Biochemist: A tyrosine stands among the aliphatic side chains of one helix at this site, beside a strand available for backbone pairing. The target is acetylornithine deacetylase from Hymenobacter sp.

Its sequence: MDLIVEEIKNIDCAIIGEPTGMKVATAERGLLVLDGTAIGKSGHAARNEGINALYIALEDSAKLRNFKFEKISERMGEVKLTVTQIEAGRQHNVVPEICKFVVDIRPTEQYSNREVLDILQAQVKSKLTPRSLTNRSSATPLGHPLLNCADSLAIGQYTSPTTSDWMRIDIPAIKMGPGESSRSHQADEYVLVDELLGGVAGYIRFIANMEF

The starting 93-residue minibinder: GEEEEFEVVIKLSDDDDFDDFDEFLPLVREIAANNEDRLSDVRALLLLPPNKKEKDRNFLISFTFRAAGGRYTLEARVNPKDRRLRLSLERLD

Predicted starting complex, target first:
């Protein structure tokens, strides 16, 4: 895929052929995973000593849970944010000095991953460290010939909750490919030969109906 | 790939009503024989070059997939001038 990206410079648009049952994905969410670290100061629990990092992380997690991003994607809705892990403490009688938590974020095309990180970091006391900033959302420009073609052919359109190699392509694109997307999350993912060849025919019909 | 390359040429009609690839389907099924017509790791990519008219557009559809015996590339190339679809299948490993 990386080699193909360099060859795209003189191409008008692309179709990313991951399995969609030949429906058109017009946008897909990014992925931003943040490692949160709350820092406190240890002390004896019976004496109200120290600064409790678990309480800091719990407060920060509640703020994140309730946070509302200003921009709403017409196609995908709100940025989705889920706190999925939290760990602290070593002994029942010791105030924890560190608490770590994890936030899974699915940005829309309205935000870069860095914008989301900066917005959330401003809301919390814990340090938020991204695991990667590169898994951005992708979206076909509204009104693009690719979308007009899908409309004229009455091809079903949807948005994908996950990322793909689409994020490595800087030109307009859609995602549309043979094989059912429901199988793409299973250990024995497959596409039938008839589906592959149906995809060839479908792509040819799609291109024949495109207008620039 | 070298020994397991082959090419089929299909003439496109004005209506483009060849949903059935009778000549090509058995070839693809042969390479999927021990996988019950199942292919895995299917990825396709279509790059559309600049084109002033839709009928003059030359395009390539490239698939990669895994079947019994290894990895393969299926390329579907359309030449608008002769209205022929060239399907080629090549083993990558």
């Amino acid at each position: 895929m990386d080699l193909i990206v360099e060859e795209i410079k003189n191409i008008d648009c692309a179709i990313i052929g991951e399995p969609t049952g030949m429906k058109v994905a017009t946008a897909e969410r990014g992925l931003l995973v943040l490692d949160g670290t709350a820092i406190g100061k240890s002390g004896h629990a019976a004496r109200n000593e120290g600064i409790n990092a678990l309480y800091i992380a719990l407060e920060d997690s509640a703020k994140l849970r309730n946070f509302k991003f200003e921009k709403i994607s017409e196609r995908m809705g709100e940025v989705k944010l889920t706190v999925t892990q939290i760990e602290a403490g070593r002994q029942h009688n010791v105030v924890p000095e560190i608490c770590k938590f994890v936030v899974d974020i699915r940005p829309t095309e309205q935000y870069s991953n860095r914008e989301v990180l900066d917005i959330l970091q401003a809301q919390v006391k814990s340090k938020l460290t991204p695991r990667s900033l590169t898994n951005r959302s992708s979206a076909t420009p509204l009104g693009h010939p690719l979308l007009n073609c899908a409309d004229s052919l009455a091809i079903g359109q949807y948005t994908s909750p996950t990322t793909s190699d689409w994020m490595r392509i800087d030109i307009p694109a859609i995602k549309m490919g043979p094989g059912e997307s429901s199988r793409s999350h299973q250990a024995d993912e497959y596409v039938l030969v008839d589906e592959l060849l149906g995809g060839v025919a479908g792509y040819i019909r799609f291109i024949a109906n495109m207008e620039f | 790939g070298e020994e397991e390359e082959f090419e089929v040429v299909i003439k496109l009609s004005d209506d483009d009503d060849f949903d059935d690839f009778d000549e090509f389907l058995p070839l693809v099924r042969e390479i999927a024989a021990n996988n019950e017509d199942r292919l895995s790791d299917v990825r396709a990519l279509l790059l559309l070059p600049p084109n002033k008219k839709e009928k003059d557009r030359n395009f390539l559809i490239s698939f990669t997939f895994r079947a019994a015996g290894g990895r393969y590339t299926l390329e579907a190339r359309v030449n608008p001038k002769d209205r022929r679809l060239r399907l080629s299948l090549e083993r990558l490993d």

How do they meet?

Structural biologist: Every structure and binding effect here is a model's prediction, not an experimental result. The binder's second strand pairs with target residues Asp12 to Gly17, and the preceding loop hydrogen-bonds to target Val191 and Val193. Its first helix and other strands cover the target helix carrying that tyrosine, Tyr203.

Biochemist: If we built a binder with Arg38Ile, Leu46Val and Ile61Val, would it beat the starting design?

Structural biologist: Probably not; it is predicted to fall far short. Originally, Arg38 touches target Tyr190, Leu46 meets target Ile15 and Ile207, and Ile61 meets target Tyr203. The variant has no reliable placement, and no single mutation can be blamed.

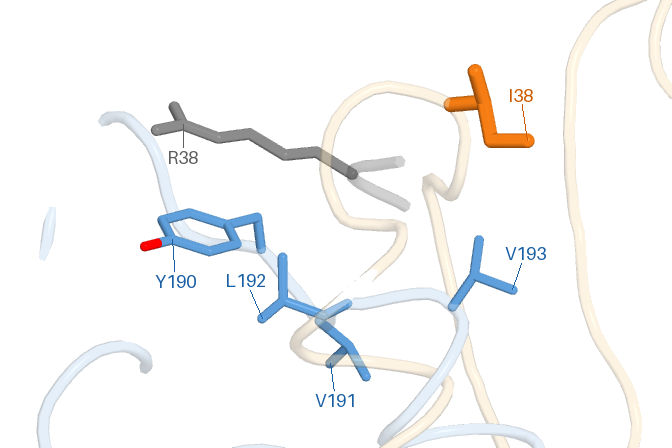
Arg38Ile overlaid on the earlier pose near target Tyr190, with the old side chain gray, the new orange and the target blue. Throughout, dashed lines are the polar contacts of just the one model drawn; a bond that most other predictions lack is treated as absent in the text.

Biochemist: Would Phe63Trp, in the third strand, make binding worse or better?

Structural biologist: Worse, the model predicts. Phenylalanine sits among target Pro178, Leu196, Val200 and Tyr203. Tryptophan keeps all but Pro178, so its larger ring may fit less well.

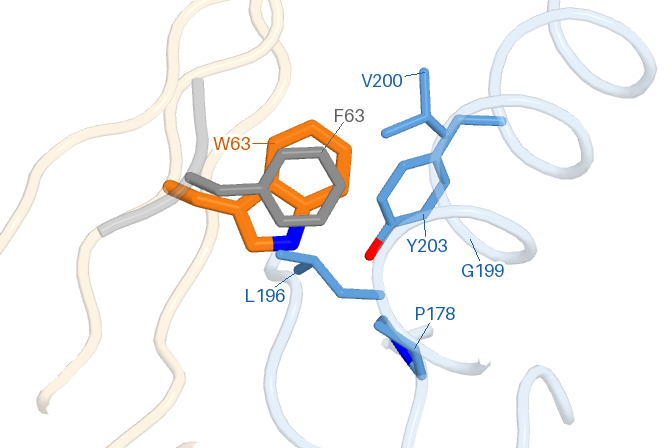
Phe63Trp among target Pro178, Leu196, Val200 and Tyr203.

Biochemist: What's the likely effect of Arg38Pro?

Structural biologist: Likely a large loss in binding. Arginine lies against target Tyr190; with proline, no dependable complex emerges. Binder neighbours Asp37 and Leu39 both hydrogen-bond to the target's backbone, and proline may distort that loop.

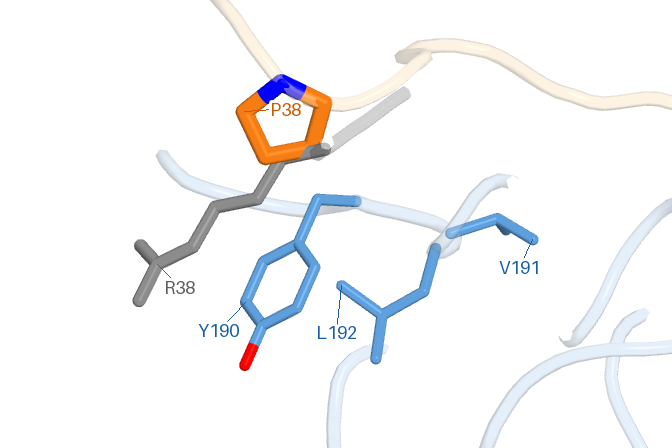
Arg38Pro near target Tyr190, Val191 and Leu192.

Biochemist: True or false: Leu47Ala binds less tightly than the starting design.

Structural biologist: True, far less tightly in the prediction. This second-strand leucine rests on target Ile11, and the alanine variant finds no convincing position. A methyl group is presumably too short to supply that hydrophobic contact.

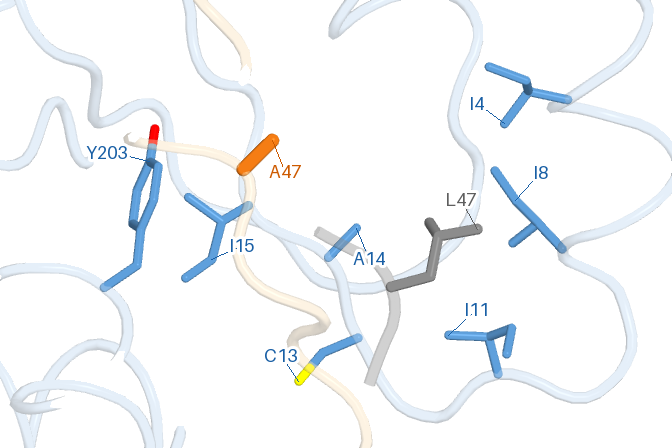
Leu47Ala overlaid on the earlier pose near target Ile4, Ile8 and Ile11.

Biochemist: Would Leu48Ile, next along the strand, outdo the starting design?

Structural biologist: Most likely, yes. Isoleucine keeps the backbone hydrogen bonds to target Asp12 and Cys13 and the packing against Cys13 and Met210, while trading target Ile207 for Phe212. Its beta-branching may suit the strand. This becomes the working design.

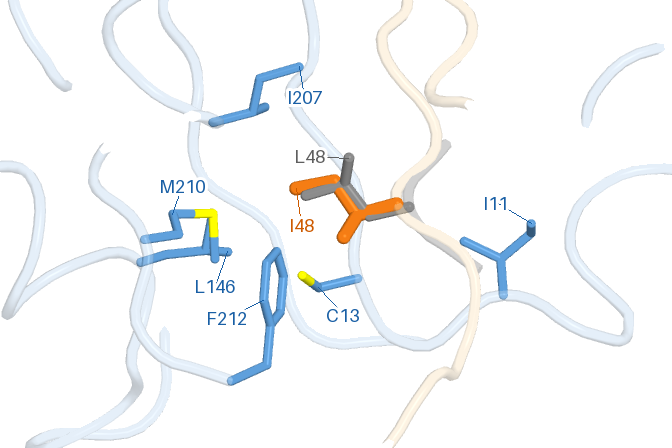
Leu48Ile beside target Cys13, Ile207, Met210 and Phe212.

Biochemist: Would Leu39His, in the loop, weaken or strengthen binding?

Structural biologist: Weaken it greatly, by prediction. Leucine hydrogen-bonds to the backbone of target Val191 and nestles against target Val193 and Leu196. Histidine leaves the docking uncertain, perhaps because a polar ring suits that greasy spot poorly.

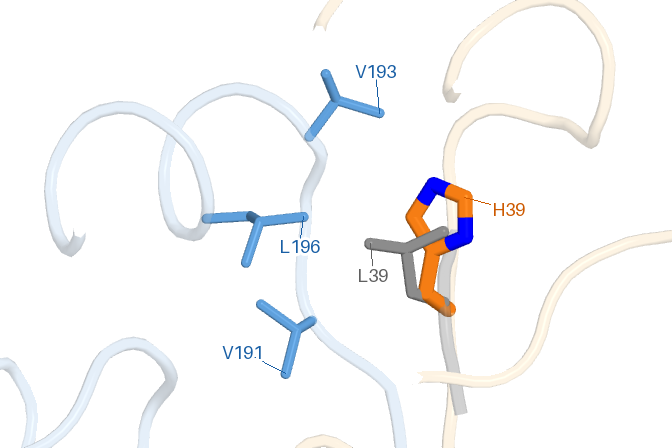
Leu39His near target Val191, Val193 and Leu196.

Biochemist: What should we expect from Phe24Ile, in the first helix?

Structural biologist: Likely no real change. Phenylalanine only grazes target Leu197, and isoleucine makes no lasting contact, so little seems at stake. We keep phenylalanine.

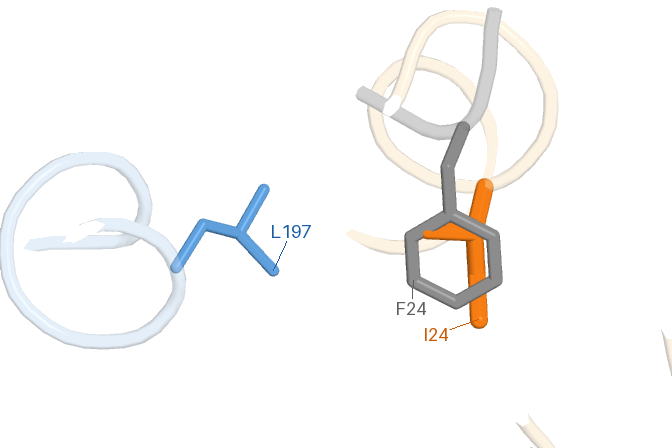
Phe24Ile near target Leu197.

Biochemist: True or false: Asp15Glu binds less tightly than the working design.

Structural biologist: False; predicted binding is roughly equal. Neither acid at this loop position consistently touches the target. Aspartate stays.

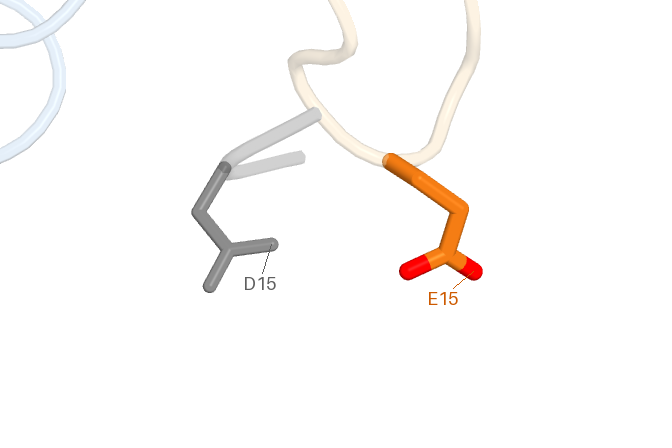
Asp15Glu, with the old binder overlaid on the new pose and no target residue close enough to draw.

Biochemist: Would an Arg43Val variant beat the working design?

Structural biologist: Probably not; it should fall far short. This second-strand arginine forms a salt bridge with target Asp165, having paired with target Glu189 at the start. Valine yields no trustworthy pose. Charge may matter, although the previous two variants lose the Asp165 bridge harmlessly, so that pair alone cannot explain it.

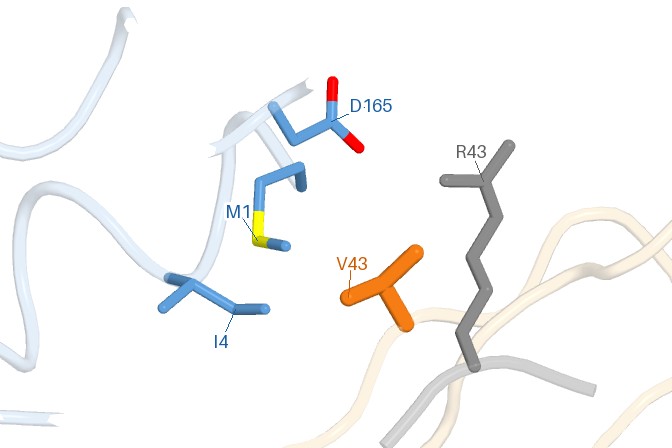
Arg43Val overlaid on the earlier pose near target Met1, Ile4 and Asp165.

Biochemist: Would Ala44Gly, one residue along, make binding worse or better?

Structural biologist: Better, according to the model. Glycine gives up alanine's packing against target Gly17 but keeps the backbone hydrogen bond. Binder Ile61 now reaches target Ile204, and binder Phe63 reaches target Gly199, so removing the methyl may let the sheet settle closer. The working design takes this mutation.

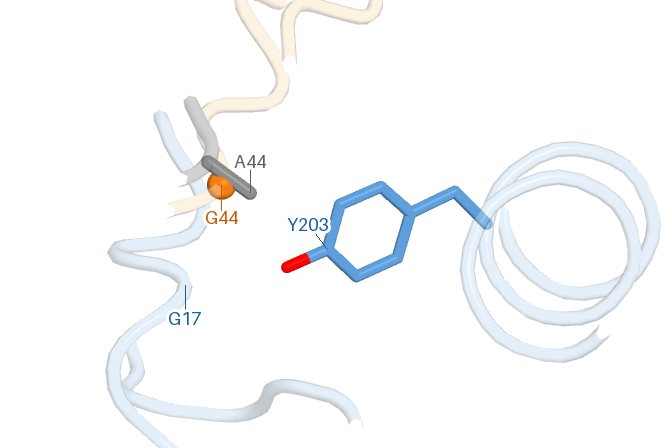
Ala44Gly beside target Gly17 and Tyr203.

Biochemist: What's the likely effect of Leu45Ile, on the same strand?

Structural biologist: Likely little change. Leucine leans on target Ile4, whereas isoleucine brushes target Ile15, Gly17 and Ile169. Either hydrophobic shape appears acceptable, and leucine remains.

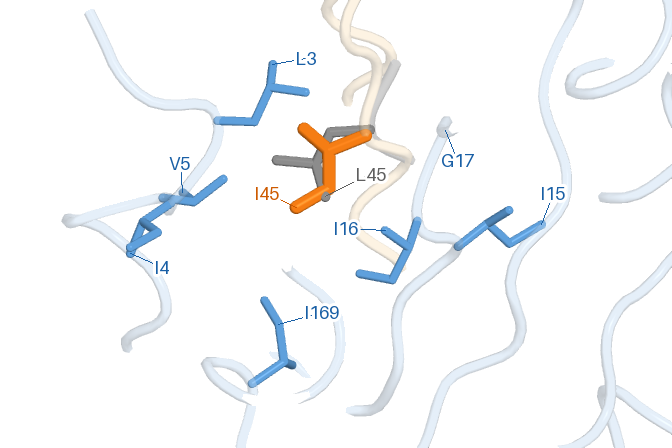
Leu45Ile near target Ile4, Ile15, Gly17 and Ile169.

Biochemist: True or false: Val42Met, Arg43Gln and Leu46Ser together bind less tightly than the working design.

Structural biologist: True, and the predicted loss is large. Beforehand, Val42 touches target Val191, Arg43 pairs with target Glu189, and Leu46 contacts target Ile15, Tyr203 and Ile207. Afterwards, the model cannot place the binder with confidence. Losing charge and hydrophobic packing could both hurt, but the effects are inseparable.

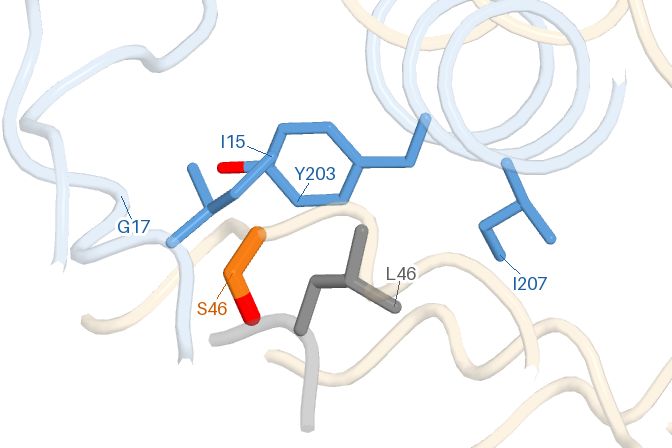
Leu46Ser overlaid on the earlier pose near target Ile15, Tyr203 and Ile207.

Biochemist: Would combining Leu46Val, Pro49Arg and Pro50Tyr beat the working design?

Structural biologist: Probably not; they'd be even. Valine keeps target Ile15 and Tyr203 but loses Ile207. Arginine replaces a glancing contact with packing on target Asn10 and a hydrogen bond to target Glu7's backbone. Tyrosine swaps target Asn10 for Phe212 and hydrogen-bonds to target Asp12. Gains and losses may cancel, and we keep none of these mutations.

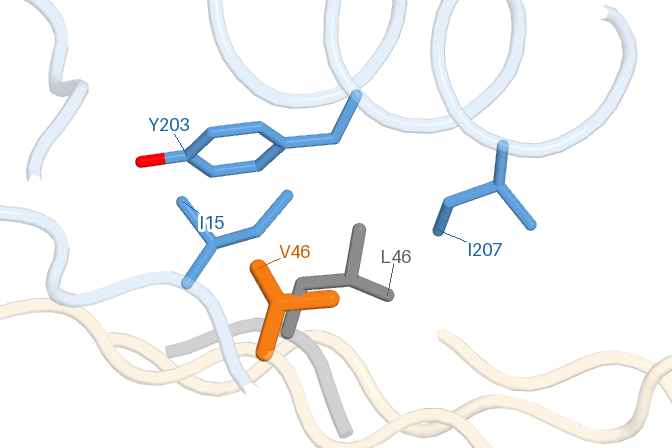
Leu46Val beside target Ile15, Tyr203 and Ile207.

Biochemist: Would Phe59Val, Phe63Trp and Leu74Phe, all in the sheet, help or hurt?

Structural biologist: Hurt badly, the model suggests. Position 59 still touches target Ile207 and Phe212, and position 74 exchanges several light contacts for packing on target Val200. Tryptophan again loses target Pro178, and here Gly199 too. It is unfavorable alone, but its share of this larger loss is unknown.

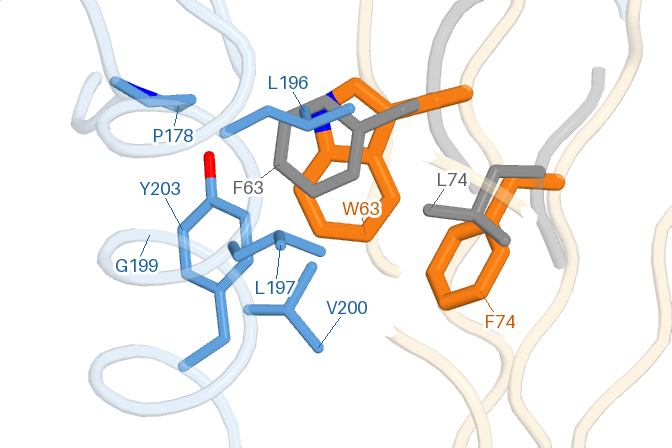
Phe63Trp and Leu74Phe near target Pro178, Leu196, Val200 and Tyr203.

Biochemist: What's the likely effect of Leu25Arg, Leu27Glu and Pro50Tyr together?

Structural biologist: Likely a gain in binding. In the first helix, Arg25 keeps leucine's contact with target Leu197 and adds a salt bridge to target Asp194, while position 27 stays out of contact. Tyr50 replaces proline's packing on target Asn10 and Asp12 with a backbone hydrogen bond to Asn10. Either new bond could help, though neither is isolated. All three mutations enter the working design.

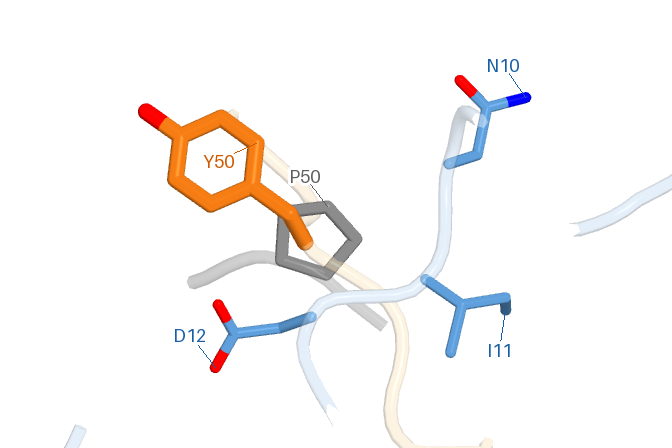
Pro50Tyr beside target Asn10, Ile11 and Asp12.

Biochemist: True or false: Ala76Ile, in the fourth strand, binds less tightly than the working design.

Structural biologist: True, in the prediction. Alanine skims target Val200 and isoleucine presses against it, but binder Val28, Arg29 and Asp37 all lose their packing on target Val193. The extra bulk may shift the binder.

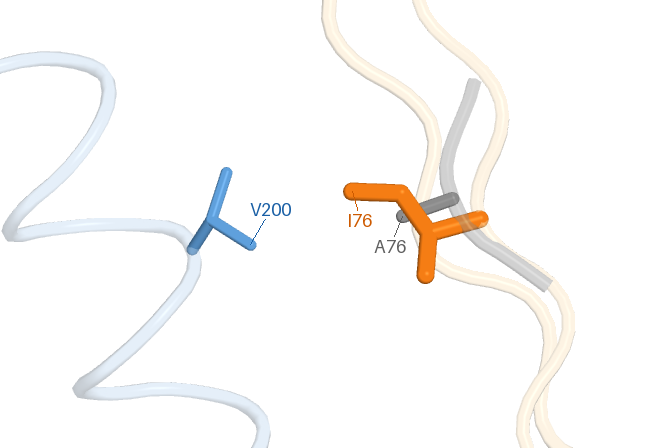
Ala76Ile against target Val200.

Biochemist: Would an Asp16Val variant beat the working design?

Structural biologist: Probably not; expect a tie. This loop aspartate hardly reaches target Arg205, whereas valine contacts target Ala201, Ile204 and Arg205 and makes a backbone hydrogen bond to Arg205. The contacts don't explain the lack of gain. Aspartate stays.

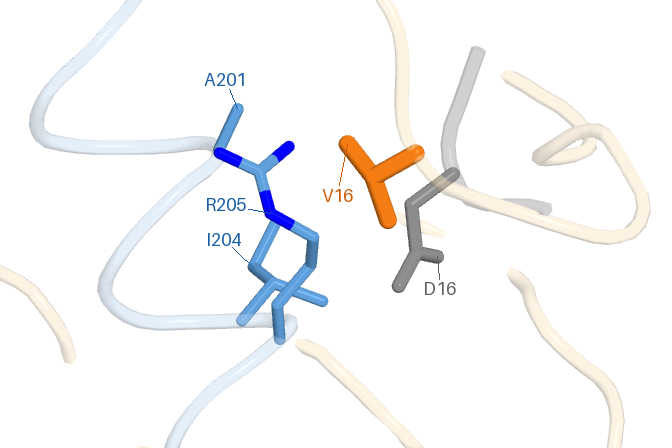
Asp16Val beside target Ala201, Ile204 and Arg205.

Biochemist: Would Leu85Ala, in the fifth strand, make binding worse or better?

Structural biologist: Neither, as modelled. Leucine rests against target Ile204 and alanine scarcely reaches it, so this contact seems dispensable. Leucine is retained.

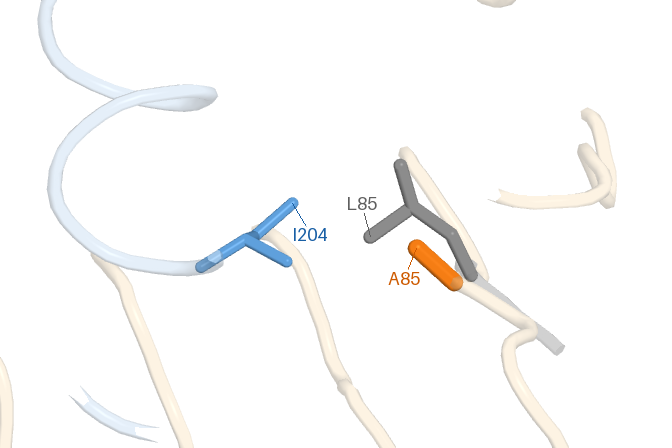
Leu85Ala near target Ile204.

Biochemist: Which design comes out best?

Structural biologist: The one carrying Leu48Ile, Ala44Gly, Leu25Arg, Leu27Glu and Pro50Tyr. It is predicted to bind far better than the start, with a confidently modelled interface.

Its sequence: GEEEEFEVVIKLSDDDDFDDFDEFRPEVREIAANNEDRLSDVRGLLLIPYNKKEKDRNFLISFTFRAAGGRYTLEARVNPKDRRLRLSLERLD

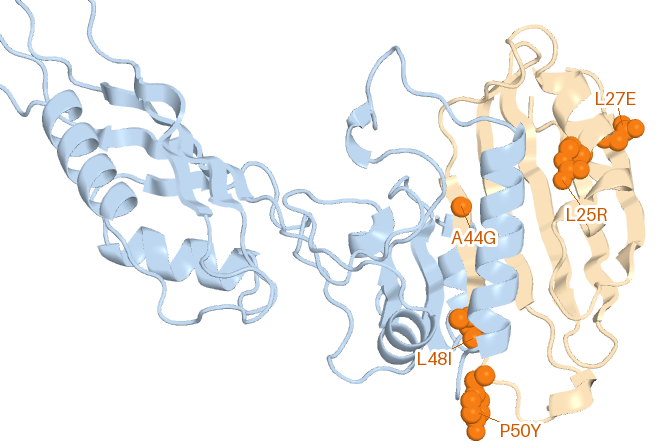
The final complex, with the target pale blue, the binder pale orange and side chains that differ from the start as orange spheres.

Biochemist: So what does this target want from a binder?

Structural biologist: The predictions favor a strand paired along target Asn10 to Gly17, with binder glycine at 44, a hydrophobic residue at 46, leucine at 47 and isoleucine at 48. Just before it, they favor Arg38 against target Tyr190, Leu39 against target Val193 and Leu196, and Arg43 near the target's acids. Over the target helix, they favor phenylalanine at binder position 63 and alanine at 76. Binder Arg25, facing target Asp194, and Tyr50 are supported only as part of a combination.

They argue against proline at binder position 38, histidine at 39, valine at 43, alanine at 47, and extra bulk at 63 or 76. Binder positions 15, 16, 24, 45 and 85 tolerate the substitutions tried, and added contact alone does not guarantee tighter predicted binding.